Scientist: The target is a HicB-like antitoxin domain protein from Gammaproteobacteria. An antibody Fv sits against one of its helices and a neighbouring loop.

The target sequence is: MPYPAHITTIDEENGQKAHRIEIGDFDNLHVTATTKEEAVHRASEVLLRTLAIAAQKGERVPSPGALPVNDPDYIMICPLNPGSTPL

The starting Fv is: VH: EVQLVESGGGLVKPGGSLRLSCAASGFTISYDDMHWVRQAPGKGLEWVSSIDWVEDRKYYADSVKGRFTISRDNSGNSLFLQMNSLRVEDTAVYYCARDEPIIGKDSGPVNGFNWGQGTLVTVSS VL: QSVLTQTPSASGTPGQRVTISCSGSRSKFRDYYFYWFQQFPGAAPQLLIYRDNNRASGVPARFSGSKSDTSASLAISGLRSEDEAHYYCAAWDGDSSRFVFGGGTKVTVL

Folding the sequences together gives this model.
């Protein structure tokens, strides 16, 4: 189940750029990486891990919100790593 | 029931090292944020270090950065604090704490935060 | 803690309401989720309030938390002698990547 996420480019202390992805349907779920591609990959992994942890704890997960129309800073994040977290 | 049991405290001279351990039970340590918090005699609570559940990202107070290292062993369900170059001002009771993340905005009841009993570190000549 | 400021003490007589405040200097105060901890002498802290206004399991209803744009508050209604303790607010500050504690408030029951 894909979730909408907000992507932001941030200037780091060391002068490098970073890309932060926040999945707003979840509380404080975000990742940061030095490339957008890495950030998307890590966001997918963390989302899958979060869904697996919720299942193991018996907690409900939020339904995905709507993707904002015409906002280029929003993307869909899909949990991509099937089988890494049983249950 | 959630339990956190710290160990490894003791008396050490300035410049020495100690390794603190925190054995966790009743939860899976890698699913939560974990903290080390210290309290000098007669003083308030001071955050020392954290490791987050998301990607094991590690954070340190400025006063300990470069000297202390937080880690956890998920197979042993334990949290650690390696303390090097100890100073007299590091004298405190050190607490291990579990900080349960809220998974979704609609999540059910959450216990939130659990503390161990603490372990005393005394840095003195 | 430079980020969160608590008054150092508060007092009341049994049955009174005591309110403890926790204020920050940052404009992002509304984005924090606050904890309140109670600590008796010689004991580890214990969770009272999480996520601003939720009581932890077993915490009596006379404890309540609230938050505005600039401060977080803990209220103790129907004050009892066993409420004499130190109280700490705390939050994760995402901008500086720090967990922060307030300086603590000693509540005295007169």
């Amino acid at each position: 189940m894909p979730y909408p996420a907000h992507i932001t480019t941030i200037d780091e202390e060391n002068g490098q750029k970073a890309h932060r992805i926040e999945i707003g349907d979840f509380d404080n779920l975000h990742v940061t990486a030095t490339t957008k591609e890495e950030a998307v990959h890590r966001a997918s992994e963390v989302l899958l891990r979060t869904l697996a942890i919720a299942a193991q704890k018996g907690e409900r997960v939020p339904s995905p919100g709507a993707l904002p129309v015409n906002d280029p800073d929003y993307i869909m994040i899909c949990p991509l790593n099937p089988g890494s977290t049983p249950l | 029931e959630v339990q956190l049991v710290e160990s490894g405290g003791g008396l050490v001279k300035p410049g020495g090292s100690l390794r603190l351990s925190c054995a966790a039970s009743g939860f899976t340590i890698s699913y939560d944020d974990m903290h080390w918090v210290r309290q000098a005699p007669g003083k308030g609570l001071e955050w020392v270090s954290s490791i987050d559940w998301v990607e094991d990202r590690k954070y340190y107070a400025d006063s300990v950065k470069g000297r202390f290292t937080i880690s956890r062993d998920n197979s042993g369900n334990s949290l650690f604090l390696q303390m090097n170059s100890l100073r007299v001002e590091d004298t405190a009771v050190y607490y291990c704490a579990r900080d349960e993340p809220i998974i979704g905005k609609d999540s059910g009841p959450v216990n939130g935060f659990n503390w161990g009993q603490g372990t005393l570190v005394t840095v003195s000549s | 803690q430079s980020v969160l400021t608590q008054t150092p003490s508060a007092s009341g007589t049994p049955g009174q309401r005591v309110t403890i405040s926790c204020s920050g200097s940052r404009s992002k105060f509304r984005d924090y989720y606050f904890y309140w901890f109670q600590q008796f002498p010689g004991a580890a802290p214990q969770l009272l309030i999480y996520r601003d206004n939720n009581r932890a399991s077993g915490v009596p209803a006379r404890f309540s938390g609230s938050k505005s744009d600039t401060s977080a508050s803990l209220a103790i209604s129907g004050l009892r002698s066993e409420d004499e303790a130190h109280y700490y607010c705390a939050a994760w500050d995402g901008d500086s990547s720090r967990f922060v504690f307030g300086g603590g408030t000693k509540v005295t029951v007169l």

What holds them together?

Colleague: The structures and all changes in binding are computed, not measured. HC and LC mark the binder's heavy and light chains, each numbered sequentially. HC Y31, W53 and V54 lie along the target helix, while HC E55 pairs with target R42, and HC D32 and E100 with target K57. CDR-H3 meets the loop around target D27.

Scientist: Would HC Y31→V + HC R57→E + LC Y33→F bind weaker than the starting parent, or stronger?

Colleague: Weaker, the prediction says. HC Y31 in CDR-H1 rests against target I53, Q56 and K57 and hydrogen-bonds to Q56, which a valine side chain cannot do. The other two residues only graze the target. The variant has no reliable pose, so its contacts are unknown.

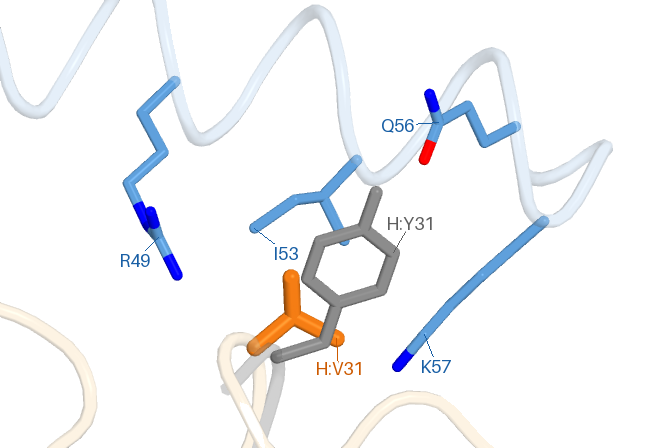
HC Y31→V is overlaid on the parent's pose near target I53, Q56 and K57, with the old side chain gray, the new orange and the target blue. Dashes in these pictures mark polar contacts in a single prediction; the text follows the consensus of the predictions, so the two can differ.

Scientist: How would you describe the impact of HC S30→Y + HC I103→L + HC K105→E on binding?

Colleague: Negative, as modelled, with no dependable pose. In the parent, HC S30 makes a backbone hydrogen bond to target R49, HC I103 nestles against target F26 and T50, and HC K105 bonds to the target G24 backbone. Glutamate may be unwelcome beside that acidic loop.

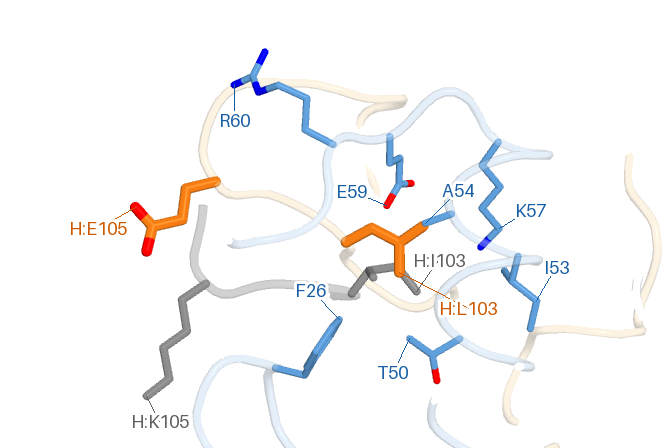
HC I103→L + HC K105→E are overlaid on the parent's pose near target F26 and T50.

Scientist: Does HC S30→F + HC W53→N + HC V54→T tend to improve or spoil binding?

Colleague: It is predicted to spoil it. In CDR-H2, HC W53 covers target L29, T50 and I53, and HC V54 touches target V46. The new arrangement is uncertain, but polar replacements plausibly suit this greasy patch less well.

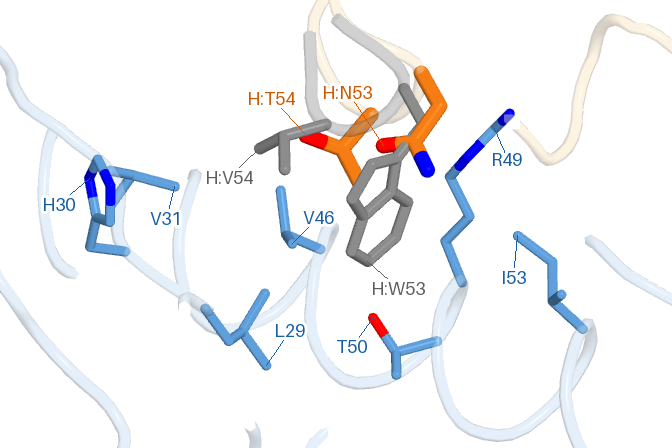
HC W53→N + HC V54→T are overlaid on the parent's pose near target L29, V46 and I53.

Scientist: Is HC Y31→D + HC E55→I + HC G104→S affinity-enhancing, affinity-reducing or neutral?

Colleague: Affinity-reducing, by prediction. The edits remove the HC Y31 ring from the helix and the HC E55 charge that pairs with target R42; HC G104 has only faint contacts to lose. Without a trustworthy pose, the cause stays open.

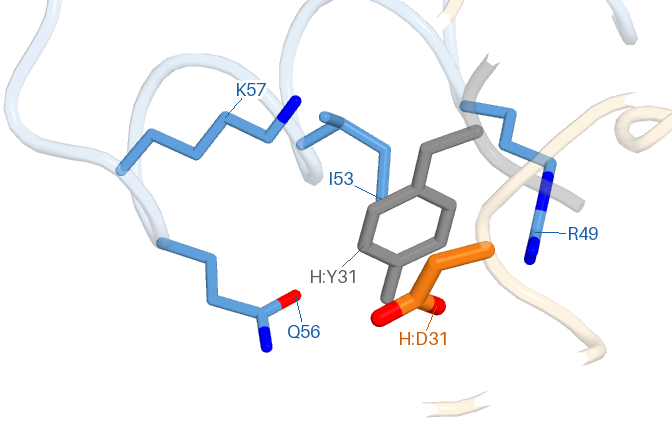
HC Y31→D is shown with target R49, I53, Q56 and K57.

Scientist: Would HC Y31→D + LC W92→K + LC G94→T compromise the binder's hold?

Colleague: Unlikely; the predicted hold tightens, and this becomes the parent. HC D31 gives up target Q56 and K57, keeps I53 and forms a salt bridge with R49. In CDR-L3, position 92 still makes no steady contact, and LC T94 brushes target N28. Elsewhere, LC Y33 gains a hydrogen bond to target D27, and LC D95 pairs with target R20, though near acidic E22. The same aspartate appears in the previous variant, so its companions matter.

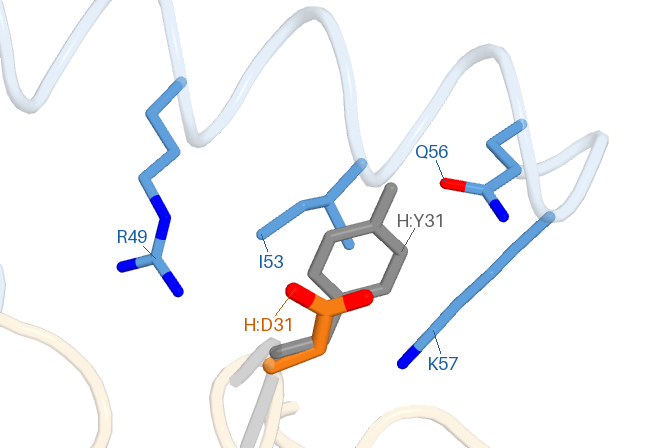
HC Y31→D appears beside target R49, I53, Q56 and K57.

Scientist: Would HC V54→F + HC E55→Y + HC I103→M bind weaker than this parent, or stronger?

Colleague: Far weaker, as computed, with no settled pose. Tyrosine cannot keep the HC E55 salt bridge to target R42. Flexible methionine may also fit target F26, T50 and A54 less well than HC I103. What phenylalanine does at target V46 cannot be separated out.

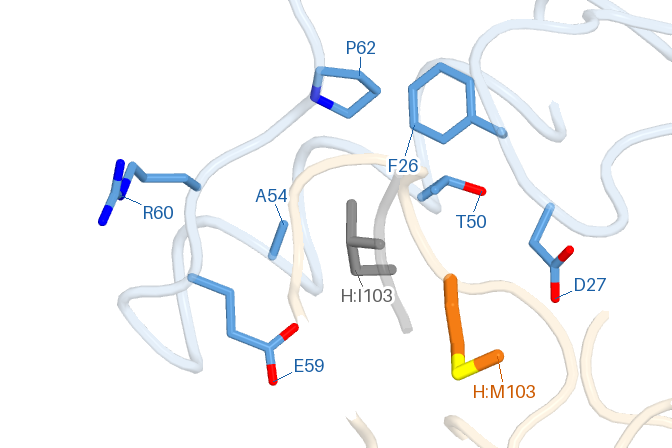
HC I103→M is shown with target F26, T50 and A54.

Scientist: What impact does HC E55→V + LC Y33→D + LC T94→V have?

Colleague: A strongly negative one in the prediction, leaving the placement unclear. The bridge to target R42 again loses its acid. LC Y33, which bonds to and leans on target D27, becomes a charge that could repel it. LC T94 has little contact to lose.

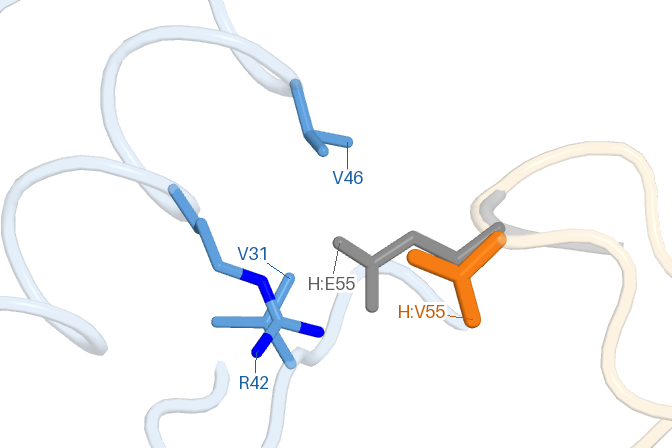
HC E55→V is overlaid on the parent's pose near target R42 and V46.

Scientist: Does HC D32→F + HC D52→L + HC E55→N improve or spoil binding?

Colleague: It is expected to spoil it badly. HC D52 merely skims target N28, but HC D32 and E55 pair with target K57 and R42. No credible pose emerges; losing charge partners at both ends of the helix is a plausible reason.

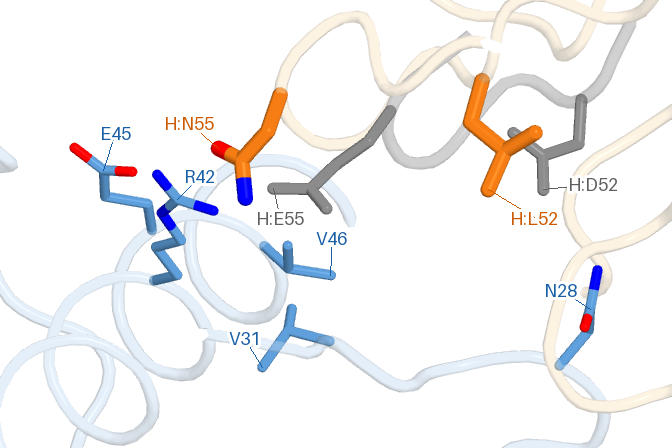
HC E55→N + HC D52→L are shown with target N28, R42 and V46.

Scientist: How would you categorise HC D31→N + LC K28→N + LC R51→K?

Colleague: Affinity-enhancing, as predicted, and all three edits carry forward. HC N31 stays against target I53 without the R49 salt bridge, LC K51 loses arginine's bridge to target D27, and LC position 28 has no steady contact either way. HC V54 picks up target N28, but these contacts don't readily explain the gain.

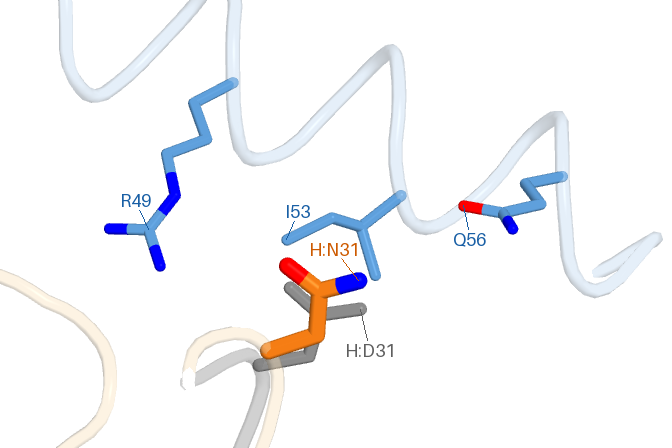
HC D31→N is shown with target R49, I53 and Q56.

Scientist: Would HC V54→F + HC P101→R + HC G104→R compromise the hold?

Colleague: Unlikely; the modelled hold tightens, making this the parent. HC F54 spreads over target E45, V46 and R49, where valine meets N28 and V46. In CDR-H3, marginal contacts become hydrogen bonds to the target backbone, HC R101 to D27 and HC R104 to V61, although the latter arginine lies against like-charged target R60.

The pose also shifts. HC W53 gains target L29 and V46 but loses T50 and its backbone bond to R49. HC D32 loses target K57, and HC E55 nears acidic target E45. Broader packing and the new bonds may outweigh those costs.

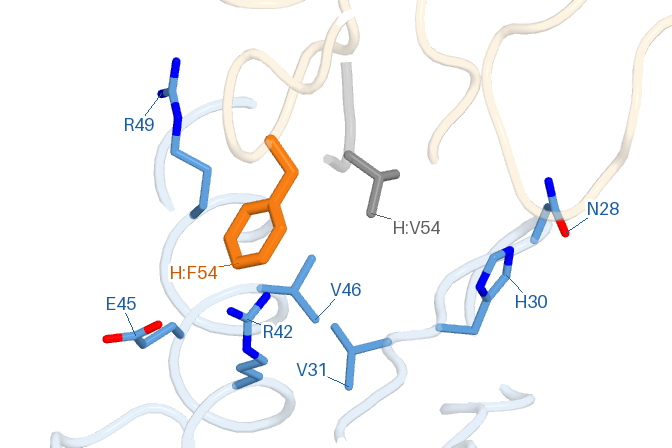
HC V54→F is shown with target E45, V46 and R49.

Scientist: Would HC I29→F + HC I102→P + LC F34→V bind weaker or stronger?

Colleague: Weaker, by prediction. HC position 102 keeps its contact with target D27, and the other two make no steady contact before or after. HC W53 and F54 gain contacts, but HC R104 loses its bond to target V61. Proline may constrain CDR-H3, or the other edits may disturb the loops' support.

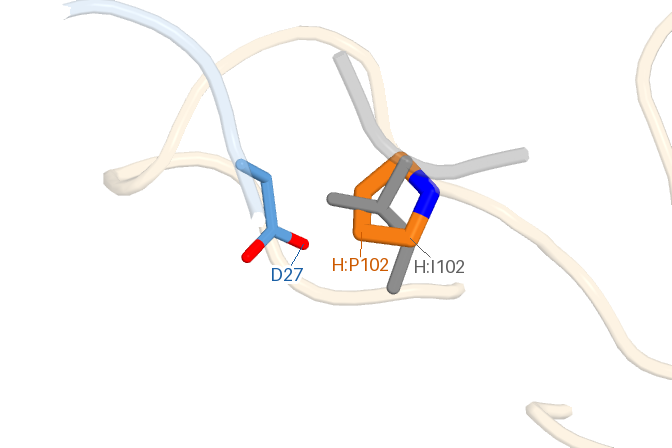
HC I102→P is shown with target D27.

Scientist: How would you describe the impact of HC I103→H + HC R104→Y + LC T94→Y?

Colleague: Strongly negative, as modelled. HC H103 keeps the backbone bond with target D27 but leaves the F26, T50, I53 and A54 patch. HC Y104 covers part of that patch and drops the bond to target V61. LC Y94 trades backbone bonds to target N28 and H30 for packing against H30. New LC contacts with target R20 and T32 apparently don't compensate.

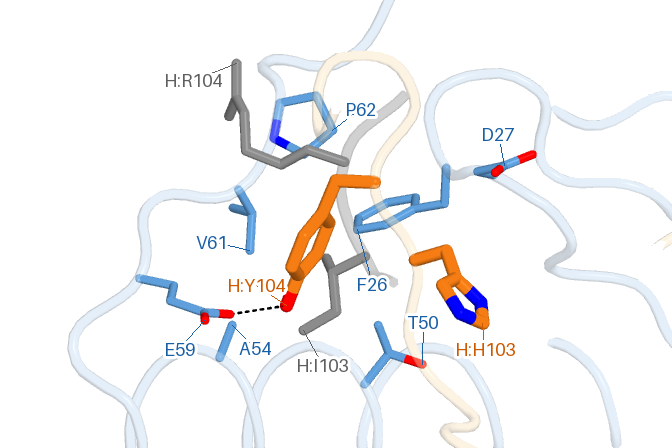
HC R104→Y + HC I103→H are shown with target F26, D27, A54 and V61.

Scientist: Does HC F54→V + HC K105→I + LC K51→R tend to improve or spoil binding?

Colleague: The prediction is that it spoils it severely, with no reliable placement. Valine offers the helix less surface, and isoleucine cannot reproduce the HC K105 side-chain bond to target G24. LC K51 pairs with target D27 in this parent, something arginine could also do.

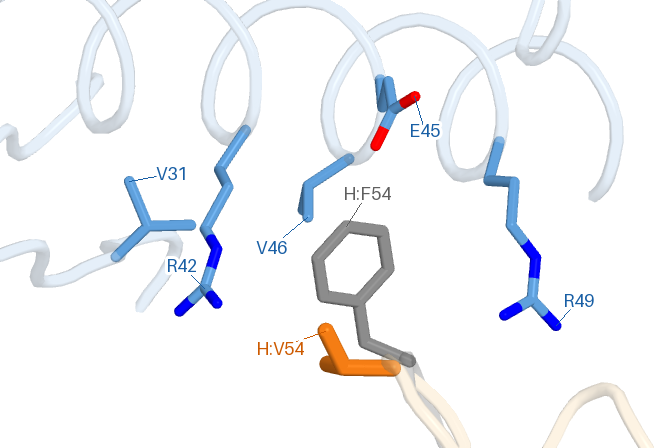
HC F54→V is shown with target E45, V46 and R49.

Scientist: Which category fits HC W53→D + HC R57→Q + HC R104→F?

Colleague: Sharply affinity-reducing, as computed, and the pose is unresolved. Removing the arginines should ease repulsion from target R42 and R60. However, phenylalanine lacks a side-chain donor for target V61, and aspartate puts a charge where tryptophan covers target L29, V46 and I53, probably at greater cost.

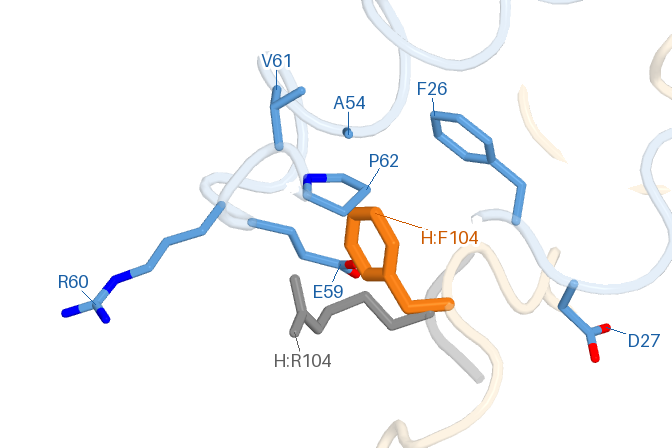
HC R104→F is shown with target R60, V61 and P62.

Scientist: Would HC F54→Q + HC E100→Y + LC N28→K compromise the hold?

Colleague: Yes, the predicted hold is much weaker. The edits remove the HC F54 ring from the helix and the HC E100 charge that pairs with target K57, while LC N28 only grazes target E13. Either loss could matter, but the new contacts are uncertain.

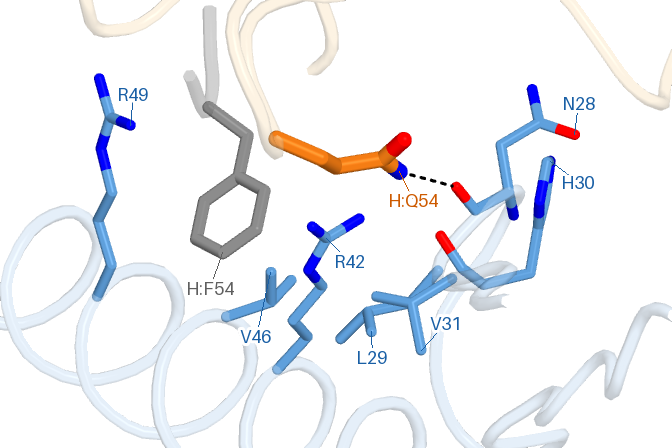
HC F54→Q is shown with target V46 and R49.

Scientist: Would HC F54→S + LC R30→G + LC K92→S bind weaker or stronger?

Colleague: Weaker, as modelled. HC S54 retains target V46 but not E45 or R49. LC G30 removes a positive charge near target R20, and LC position 92 still lacks a steady contact. Reduced coverage of the helix seems the likeliest cause.

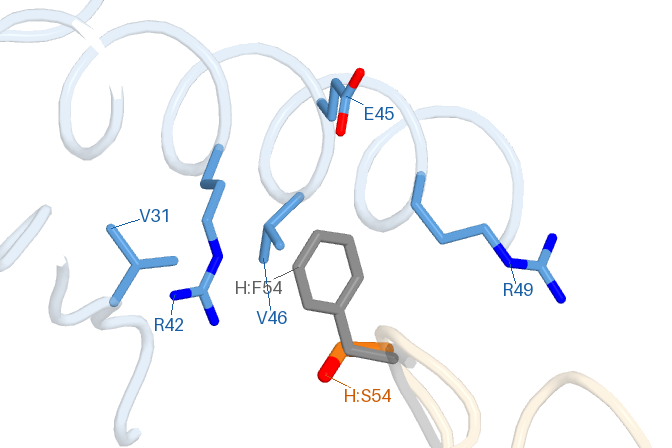
HC F54→S is shown with target E45, V46 and R49.

Scientist: What is the impact of HC T28→V + HC R104→H + LC R30→D?

Colleague: Negative, by prediction. HC V28 loses threonine's hydrogen bond to target Q56. HC H104 touches target V61 and P62 without bonding to the backbone, and LC D30 finds no steady partner. The lost bonds seem to outweigh both reduced repulsion and a regained HC W53 backbone bond to target R49.

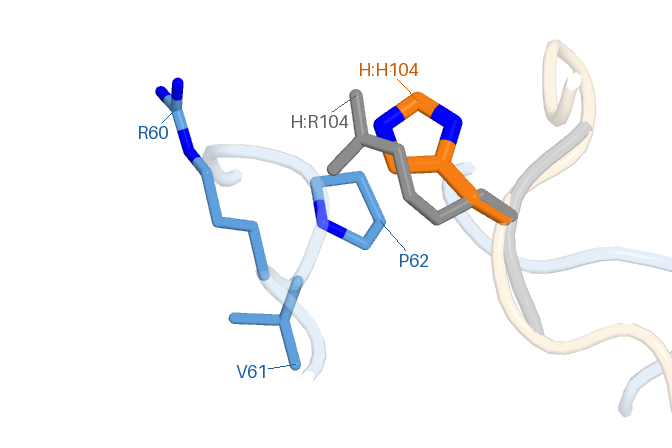
HC R104→H is shown with target R60, V61 and P62.

Scientist: Which design comes out best overall?

Colleague: The one carrying HC Y31→N + HC V54→F + HC P101→R + HC G104→R + LC K28→N + LC R51→K + LC W92→K + LC G94→T. It is predicted to bind far better than the start, with moderate confidence in its interface.

Its sequence is: VH: EVQLVESGGGLVKPGGSLRLSCAASGFTISNDDMHWVRQAPGKGLEWVSSIDWFEDRKYYADSVKGRFTISRDNSGNSLFLQMNSLRVEDTAVYYCARDERIIRKDSGPVNGFNWGQGTLVTVSS VL: QSVLTQTPSASGTPGQRVTISCSGSRSNFRDYYFYWFQQFPGAAPQLLIYKDNNRASGVPARFSGSKSDTSASLAISGLRSEDEAHYYCAAKDTDSSRFVFGGGTKVTVL

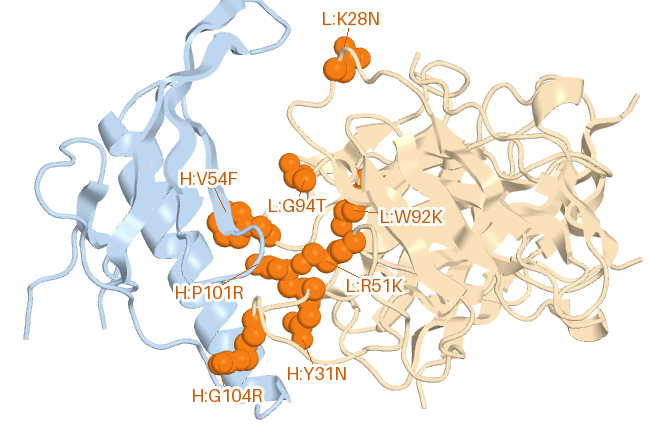
The whole final complex shows the target in pale blue, the binder in pale orange and side chains that differ from the start as orange spheres.

Scientist: What does this target want from a binder?

Colleague: The edits come in groups, so individual preferences are inferences. On the target helix, the predictions favor aromatics at HC 53 and 54, covering the surface around target V46 and R49. Acids at HC 55 and 100 flank them, pairing with target R42 and K57. Compact polar residues at HC 28 and 31 hydrogen-bond to target Q56.

In CDR-H3, they favor isoleucine at HC 103 against target F26, with long, basic hydrogen-bond donors at HC 101, 104 and 105 reaching the target backbone. LC K51 and D95 add salt bridges to target D27 and R20, and LC T94 adds backbone bonds to target N28 and H30.

They disfavor variants that remove the acid at HC 55, put small or polar residues at HC 53 or 54, or replace HC I103, R104 or K105. Relieving a nearby like charge does not appear worth sacrificing that packing or those backbone bonds.